# Mutating a minibinder against PhoP

The target was the bacterial alkaline phosphatase synthesis transcriptional regulatory protein PhoP.

Target sequence: MTNKKLTELPERSTSQTVMVVDDERVVRDVLCMFLERKGYKTVALKDGHSAISMAGKQKPDVIFLDMKMPGLDGIKTCRRLKRVLRSSPGTGIIMITGYDPGMDLESLHASGAIDVISKPFDLKDISRRINIWFEVRDIKSKAIRARKYSEKLDRHLKLGLVK

Starting minibinder, 74 residues: MDKEELKEFKKLVEEIEEAIERVQELFKSVDPPGYKFLKKYFKEVVKSINDKKKRKQLVKAFKQIVENNFDLEN

Predicted starting complex, target first:
Amino acid sequence: MTNKKLTELPERSTSQTVMVVDDERVVRDVLCMFLERKGYKTVALKDGHSAISMAGKQKPDVIFLDMKMPGLDGIKTCRRLKRVLRSSPGTGIIMITGYDPGMDLESLHASGAIDVISKPFDLKDISRRINIWFEVRDIKSKAIRARKYSEKLDRHLKLGLVK
Amino acid sequence: MDKEELKEFKKLVEEIEEAIERVQELFKSVDPPGYKFLKKYFKEVVKSINDKKKRKQLVKAFKQIVENNFDLEN
């Protein structure tokens, strides 16, 4: 396997990519300017179809996704993004919503989004939500590795191979 | 399994506990579900890794506790 396949992963990429999906140009511009000042690479898209088309290629670390867009709504877009990114579990989708007192939080959670931010949003809150995702992703990665060691250690303790 | 693998297990658990603490600080108010329990559990694992009796109990439960409290398939 390893001898036969050239990986498509950027070998030396250290920049994290944030995709912003919102039909409002002002929102895209403000978020992207802020994120770029923080050192992120950004991809700005105006609708859910373009986001779905680009996500598999871009494999962003975070997607900010507007709930209300012309065409494919944000919940449906989120579900499709999760499907497209199934092989890339490192992408967190954060929904952005306006005032909607009827919002169904169970439906939002079922879409696969990791978080929700209200408009108007505070840019400090944007940074905080990204950091939460990165920490949660790190925890999951480490938990998978730690589980592997714990299973091996458990077997050795049962057999008396570890004092 | 050797002593080096035990060290790596302890290190990973310690890093997980520290990351959980950072997430709690970022949330500011309400802990994510289960994080309070997990933090206490991981602290006990790190604290007790050199106590052979406690270590056995904690390591035996580790897989199930992690699987029950993290969505490792996503």

All structures and changes in binding described here were computed, not measured.

## R22A and F27W

The complex between the target and the R22A/F27W variant was predicted to be far weaker than that of the starting binder, the first working design. In the binder's first helix, Arg22 had formed a salt bridge with target Glu135, while Phe27 had rested against target Ile132. Alanine cannot keep that bridge, and tryptophan needs more room than phenylalanine. Either could have mattered, but the candidate could not be placed reliably on the target. Both mutations were dropped.

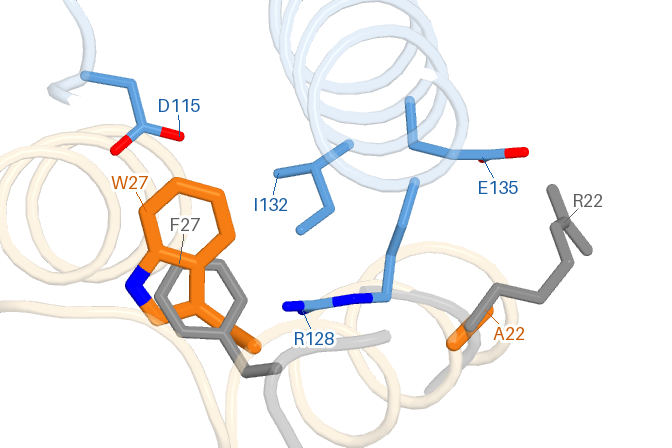
R22A and F27W near target Asp115, Arg128, Ile132 and Glu135, with old side chains in gray, new ones in orange and target residues in blue. Throughout, dashed lines are the polar contacts of just the one model drawn; the text counts only contacts that most of the models share.

## I16R

Computationally, the binder carrying I16R bound very unfavorably compared with the working design. Ile16, midway along the first helix, had lain against target Lys142 and Ala143. No dependable model of the new complex emerged, but arginine would plausibly replace a compact hydrophobic contact with a positive charge beside the target's lysine. Ile16 stayed.

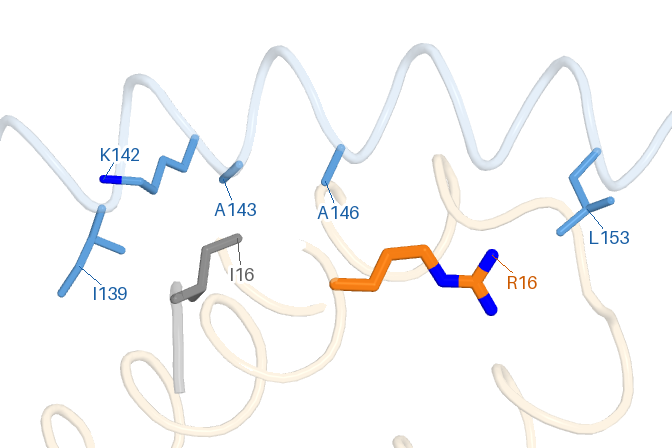
I16R overlaid on the earlier pose, near target Ile139, Lys142, Ala143 and Ala146.

## F37L

Following F37L, the binder was expected to hold the target more tightly. Phe37, in the second helix, had made no consistent contact, whereas leucine nestled against target Leu108, His109, Ile114, Asp115 and Val116. Its branched, nonpolar side chain apparently fitted this largely hydrophobic patch better than a flat ring did.

Nearby, binder Tyr35 and Lys36 reached target Arg128 and Leu105, respectively, and binder Glu44 formed a hydrogen bond with target His109. The binder's tail gave up contacts at Phe70 and Leu72. This candidate became the working design.

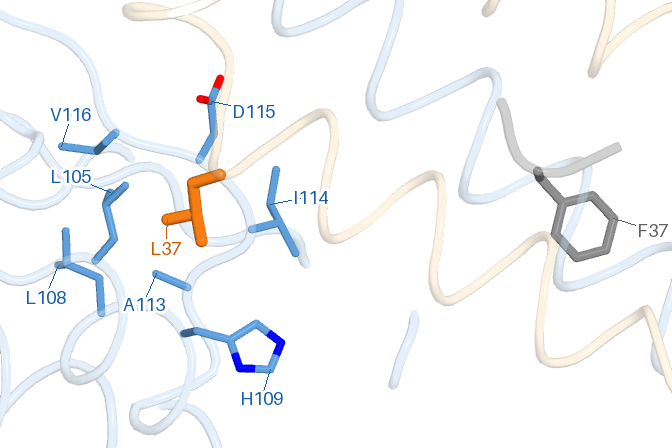
F37L, with the previous binder overlaid on the new pose, among target Leu108, His109, Ile114, Asp115 and Val116.

## R22K and F42D

The computed annotation for R22K with F42D was strongly affinity-reducing. Binder Arg22 had paired with target Glu135, and Phe42, in the second helix, had covered target Val136. Lysine preserves the positive charge, whereas aspartate puts a negative charge against a nonpolar surface. That made F42D the likelier cause, although the mutations were not separated and the candidate's placement was too uncertain to interpret. Neither was kept.

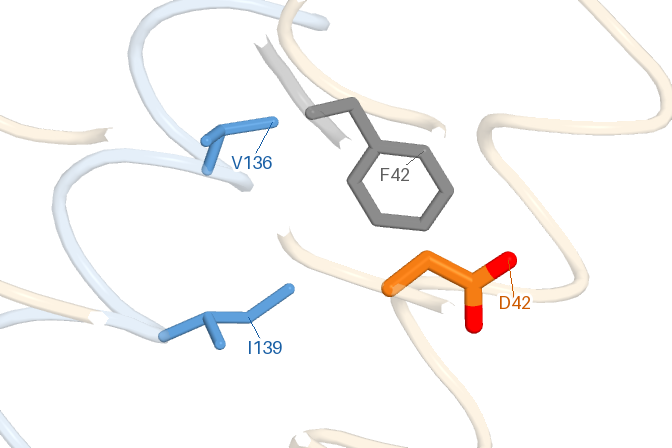
F42D overlaid on the earlier pose, beside target Val136 and Ile139.

## I16L and L37Q

With I16L and L37Q, the complex was predicted to form much less readily. Binder Leu16 kept the contact with target Ala143 but traded Lys142 for Ile139. Binder Gln37 touched target Leu105, Asp115 and Val116, losing Leu108, His109 and Ile114. A polar amide probably suited that patch poorly, though the change at position 16 may have contributed. Salt bridges from binder Glu8 and Glu15 to target Arg145 and Lys142 also disappeared. The working design was unchanged.

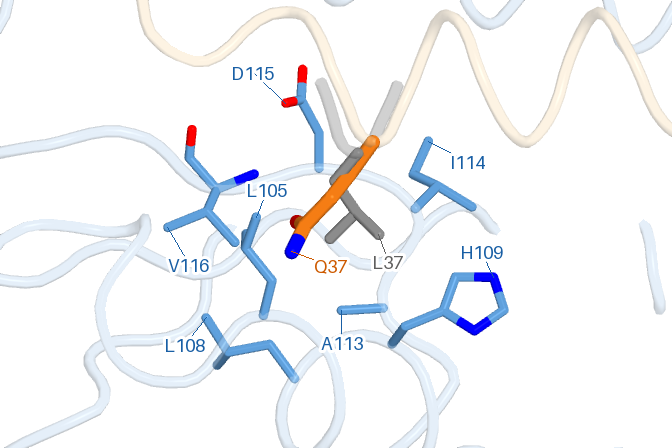
L37Q with target Leu105, Leu108, His109, Ile114, Asp115 and Val116.

## L37V

The modelled complex between the target and the L37V variant was far weaker than that of the working design. No trustworthy binding arrangement was found. Valine is hydrophobic but one carbon shorter than leucine and less comfortable in a helix, so it may have failed to reach across the patch around target Leu108 and Ile114. Binder Leu37 was retained, and hydrophobicity alone appeared insufficient there.

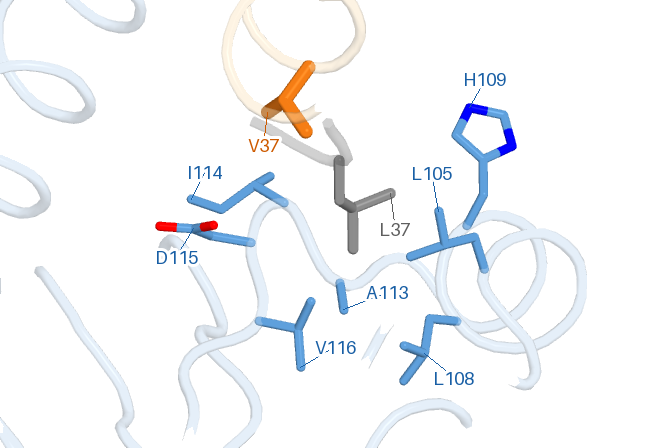
L37V overlaid on the earlier pose, near target Leu108, His109, Ile114 and Val116.

## R55W

Computationally, the binder carrying R55W bound favorably compared with the working design. Arg55, in the third helix, had touched target Ser150. Tryptophan lay against target Ala146 instead, and binder Leu58 gained contacts with target Ser150 and Leu153. A broad ring can cover the surface left open by a small alanine, and removing a positive charge near this lysine- and arginine-rich target helix may also have helped. R55W was carried forward.

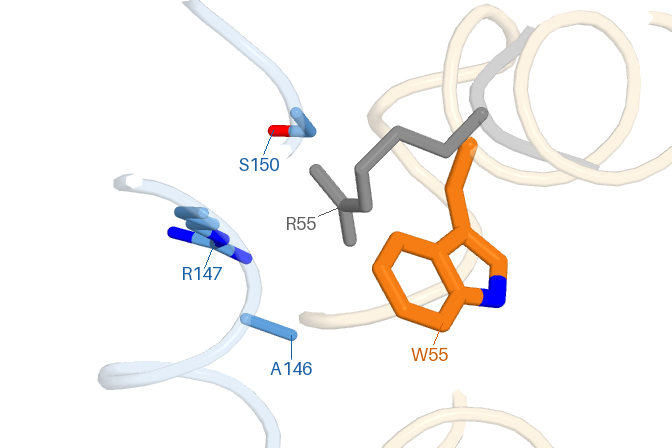
R55W beside target Ala146, Arg147 and Ser150.

## L26F and N69E

Following L26F and N69E, the binder was predicted to grip the target more tightly. Leu26, toward the end of the first helix, had only grazed target Ile132, while phenylalanine lay against both Ile132 and Arg128. An aromatic ring suits such a pair, since it can contact both a hydrocarbon side chain and the flat end of an arginine. Binder position 69, in the third helix, made no lasting contact as either residue. The contacts thus pointed to L26F, but no candidate isolated it.

Elsewhere, binder Trp55 reached target Arg147 and binder Ala61 reached target Leu159, while a backbone hydrogen bond between binder Leu38 and target Ile114 was lost. Both mutations entered the working design.

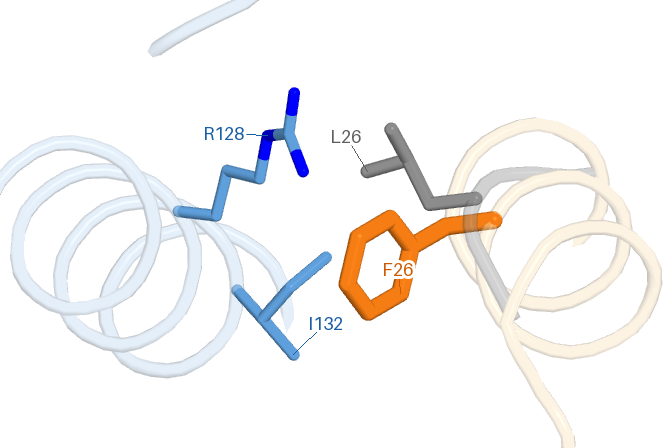
L26F beside target Arg128 and Ile132.

## F9Y and F26N

For F9Y with F26N, the prediction was a strongly affinity-reducing change. Binder Phe9, early in the first helix, had sat among target Ala146, Tyr149 and Leu153, where an added hydroxyl might lack room or a partner. Asparagine at binder position 26 removed the ring that had covered target Arg128 and Ile132. Both mutations added polarity at nonpolar contacts, but without a credible model their effects could only be guessed. Both phenylalanines stayed.

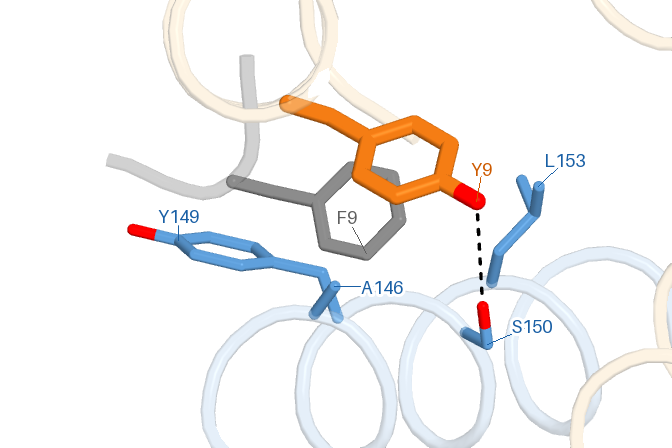
F9Y among target Ala146, Tyr149, Ser150 and Leu153.

## G34Y and Y35D

When the binder underwent G34Y and Y35D, its complex was expected to form less readily. Both positions lie in the loop before the second helix. Tyr34 preserved glycine's backbone hydrogen bond to target Arg129 and added contacts with target Pro101, Ile117 and Ser118. Binder Tyr35 had hydrogen-bonded to target Asp125 and leaned on Arg129, but aspartate kept neither interaction. That loss may have outweighed the new contacts, or the loop may have needed glycine's flexibility. The pair was discarded.

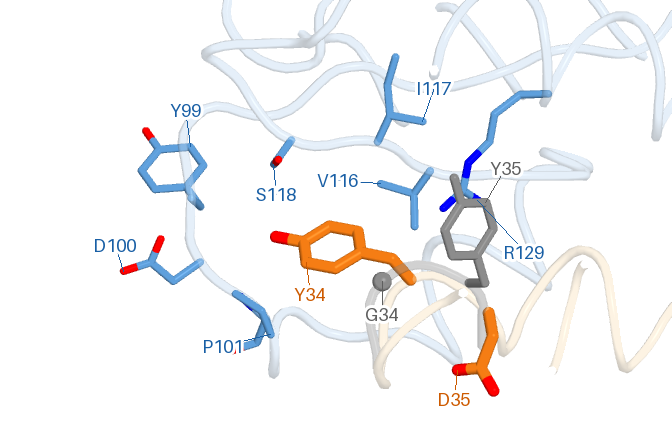
G34Y and Y35D near target Pro101, Ile117, Ser118 and Arg129.

## A19R and L38D

The target's complex with the A19R/L38D variant was predicted to be much less stable than with the working design. Ala19, in the binder's first helix, had touched target Ile139. Arginine kept that contact and formed salt bridges with target Glu135 and Asp138, but also approached the positive Lys142. Leu38, in the second helix, had contacted target Asp115, Arg129 and Ile132. Aspartate retained only Asp115, a like charge. The new salt bridges apparently could not offset the repulsions and lost hydrophobic contact, and neither mutation was kept.

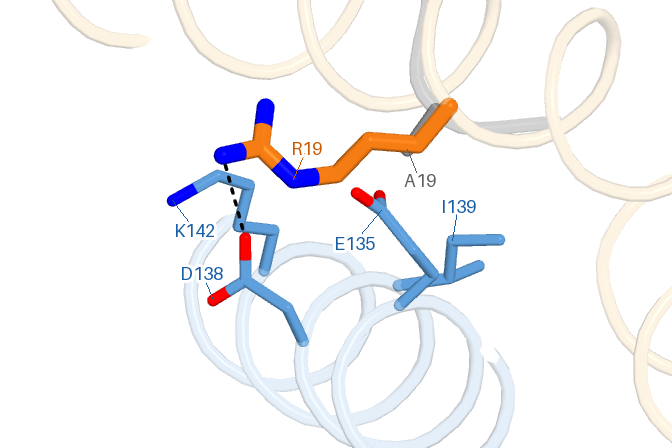
A19R with target Glu135, Asp138, Ile139 and Lys142.

## A19V and I49F

In the computation, the binder carrying A19V and I49F bound very unfavorably relative to the working design. Binder Val19 added target Glu135 to the existing Ile139 contact, and Phe49, in the second helix, touched target Ala143 just as isoleucine had. These local contacts did not explain the decline. The extra bulk may have disturbed the fit, since binder Trp55 and Leu58 lost touch with target Arg147 and Asp154, respectively. The working design stood.

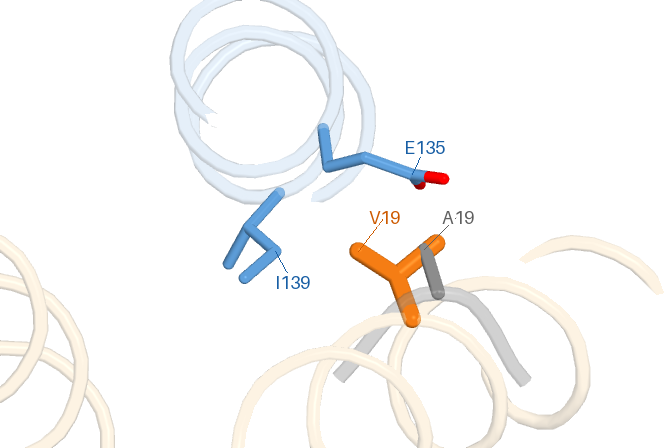
A19V beside target Glu135 and Ile139.

## L37K and L58Y

After L37K and L58Y, the binder was expected to hold the target far less tightly. Binder Lys37 kept none of leucine's contacts, consistent with a charge being unwelcome on that patch. In the third helix, Tyr58 gained a hydrogen bond to target Asp154 and a contact with Leu157, but lost Ser150 and Leu161. The binder shifted on the target, and its Gly34 and Tyr35 lost their hydrogen bonds. The two mutations could not be judged separately, and both were dropped.

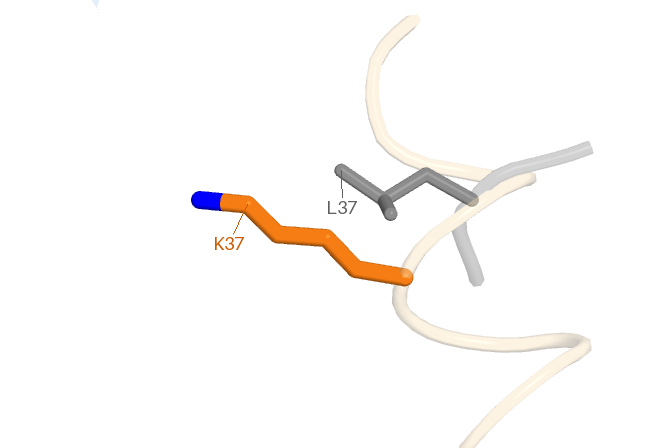
L37K, with the previous binder overlaid on the new pose and no target residues drawn.

## M1Y

M1Y was annotated as affinity-reducing in the prediction. The binder's N-terminal methionine had stretched across target Tyr149, Lys152, Leu153 and His156. Tyrosine kept the last two and gained Leu157, but left Tyr149 and Lys152. A flexible chain probably followed this helical surface better than a rigid ring. Binder Trp55, Leu58 and Ala61 also lost contacts, and Met1 was retained.

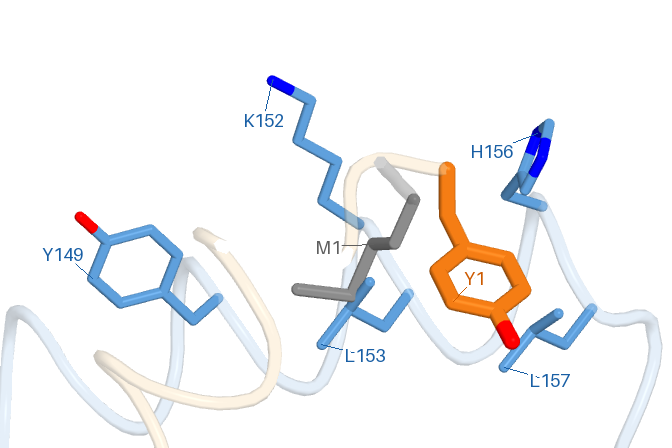
M1Y with target Tyr149, Lys152, Leu153, His156 and Leu157.

## L38K

With L38K, the modelled complex formed much less readily. Binder Lys38 made a salt bridge with target Asp115, but it sat near the positive Arg129 and lost leucine's contact with Ile132. The hydrogen bonds from binder Gly34 and Tyr35 vanished too. Together with the earlier aspartate, this suggested that either charge meets a repelling neighbor between target Asp115 and Arg129, while neutral leucine can touch both. Leu38 stayed.

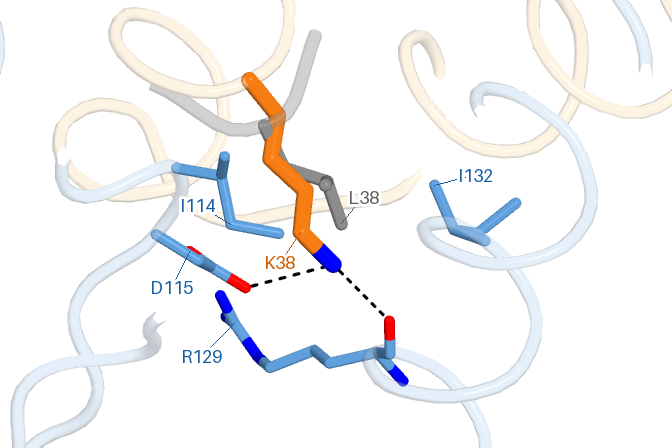
L38K among target Ile114, Asp115, Arg129 and Ile132.

## G34Y and Y41E

The complex between the target and the G34Y/Y41E variant was computed to be far weaker than that of the working design. Binder Tyr34 again kept the backbone bond to target Arg129, this time adding a hydrogen bond to Asp100. Tyr41, in the second helix, had lain against target Ile114, Trp133 and Val136. Glutamate lost Val136 and placed a charge against the other two, while binder Glu44 lost its hold on target His109. Y41E was the more plausible cause, though G34Y was never tested alone. Neither was adopted.

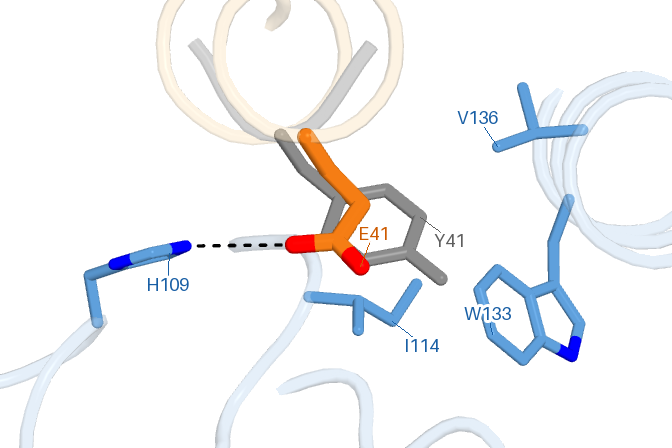
Y41E near target His109, Ile114, Trp133 and Val136.

## The resulting design

The best design overall carried L26F, F37L, R55W and N69E. It was predicted to bind far better than the starting minibinder, with a confidently modelled interface.

Final sequence: MDKEELKEFKKLVEEIEEAIERVQEFFKSVDPPGYKLLKKYFKEVVKSINDKKKWKQLVKAFKQIVENEFDLEN

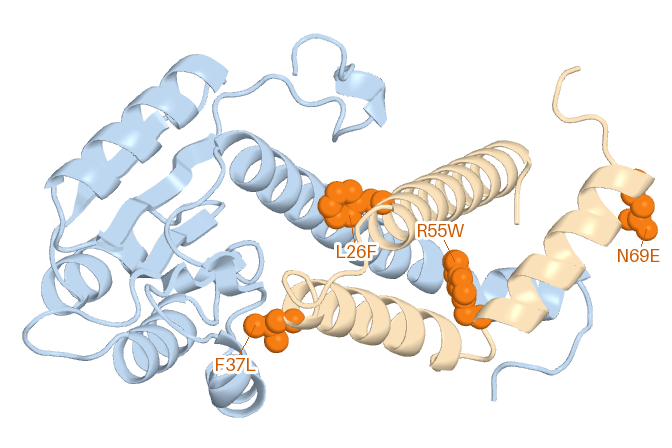
The whole final complex, with the target in pale blue, the binder in pale orange and side chains that differ from the start as orange spheres.

## What the predictions favored against PhoP

The predictions favored well-fitted nonpolar side chains on the binder's second helix. The clearest cases were Leu37, on the patch around target Leu108, Ile114 and Val116, and Leu38, between target Asp115, Arg129 and Ile132. Aromatic binder residues Tyr41 and Phe42 covered the adjoining surface around target Trp133 and Val136, though neither was mutated alone.

Along the target's long helix, the favored binder had a flexible Met1, a hydrophobic Ile16 and an aromatic Trp55. Evidence from paired mutations also supported keeping Phe9, Phe26, Leu58 and a small Ala19. Polar links accompanied these contacts, including binder Arg22 to target Glu135, binder Tyr35 to target Asp125 and binder Glu44 to target His109.

The changes to avoid were charges at binder positions 16 and 38, a shorter or bulkier side chain at 37, a ring at position 1 and, less certainly, polar residues at 26, 37, 41 and 42. New salt bridges and hydrogen bonds did not rescue predicted binding in candidates that gave up hydrophobic contacts.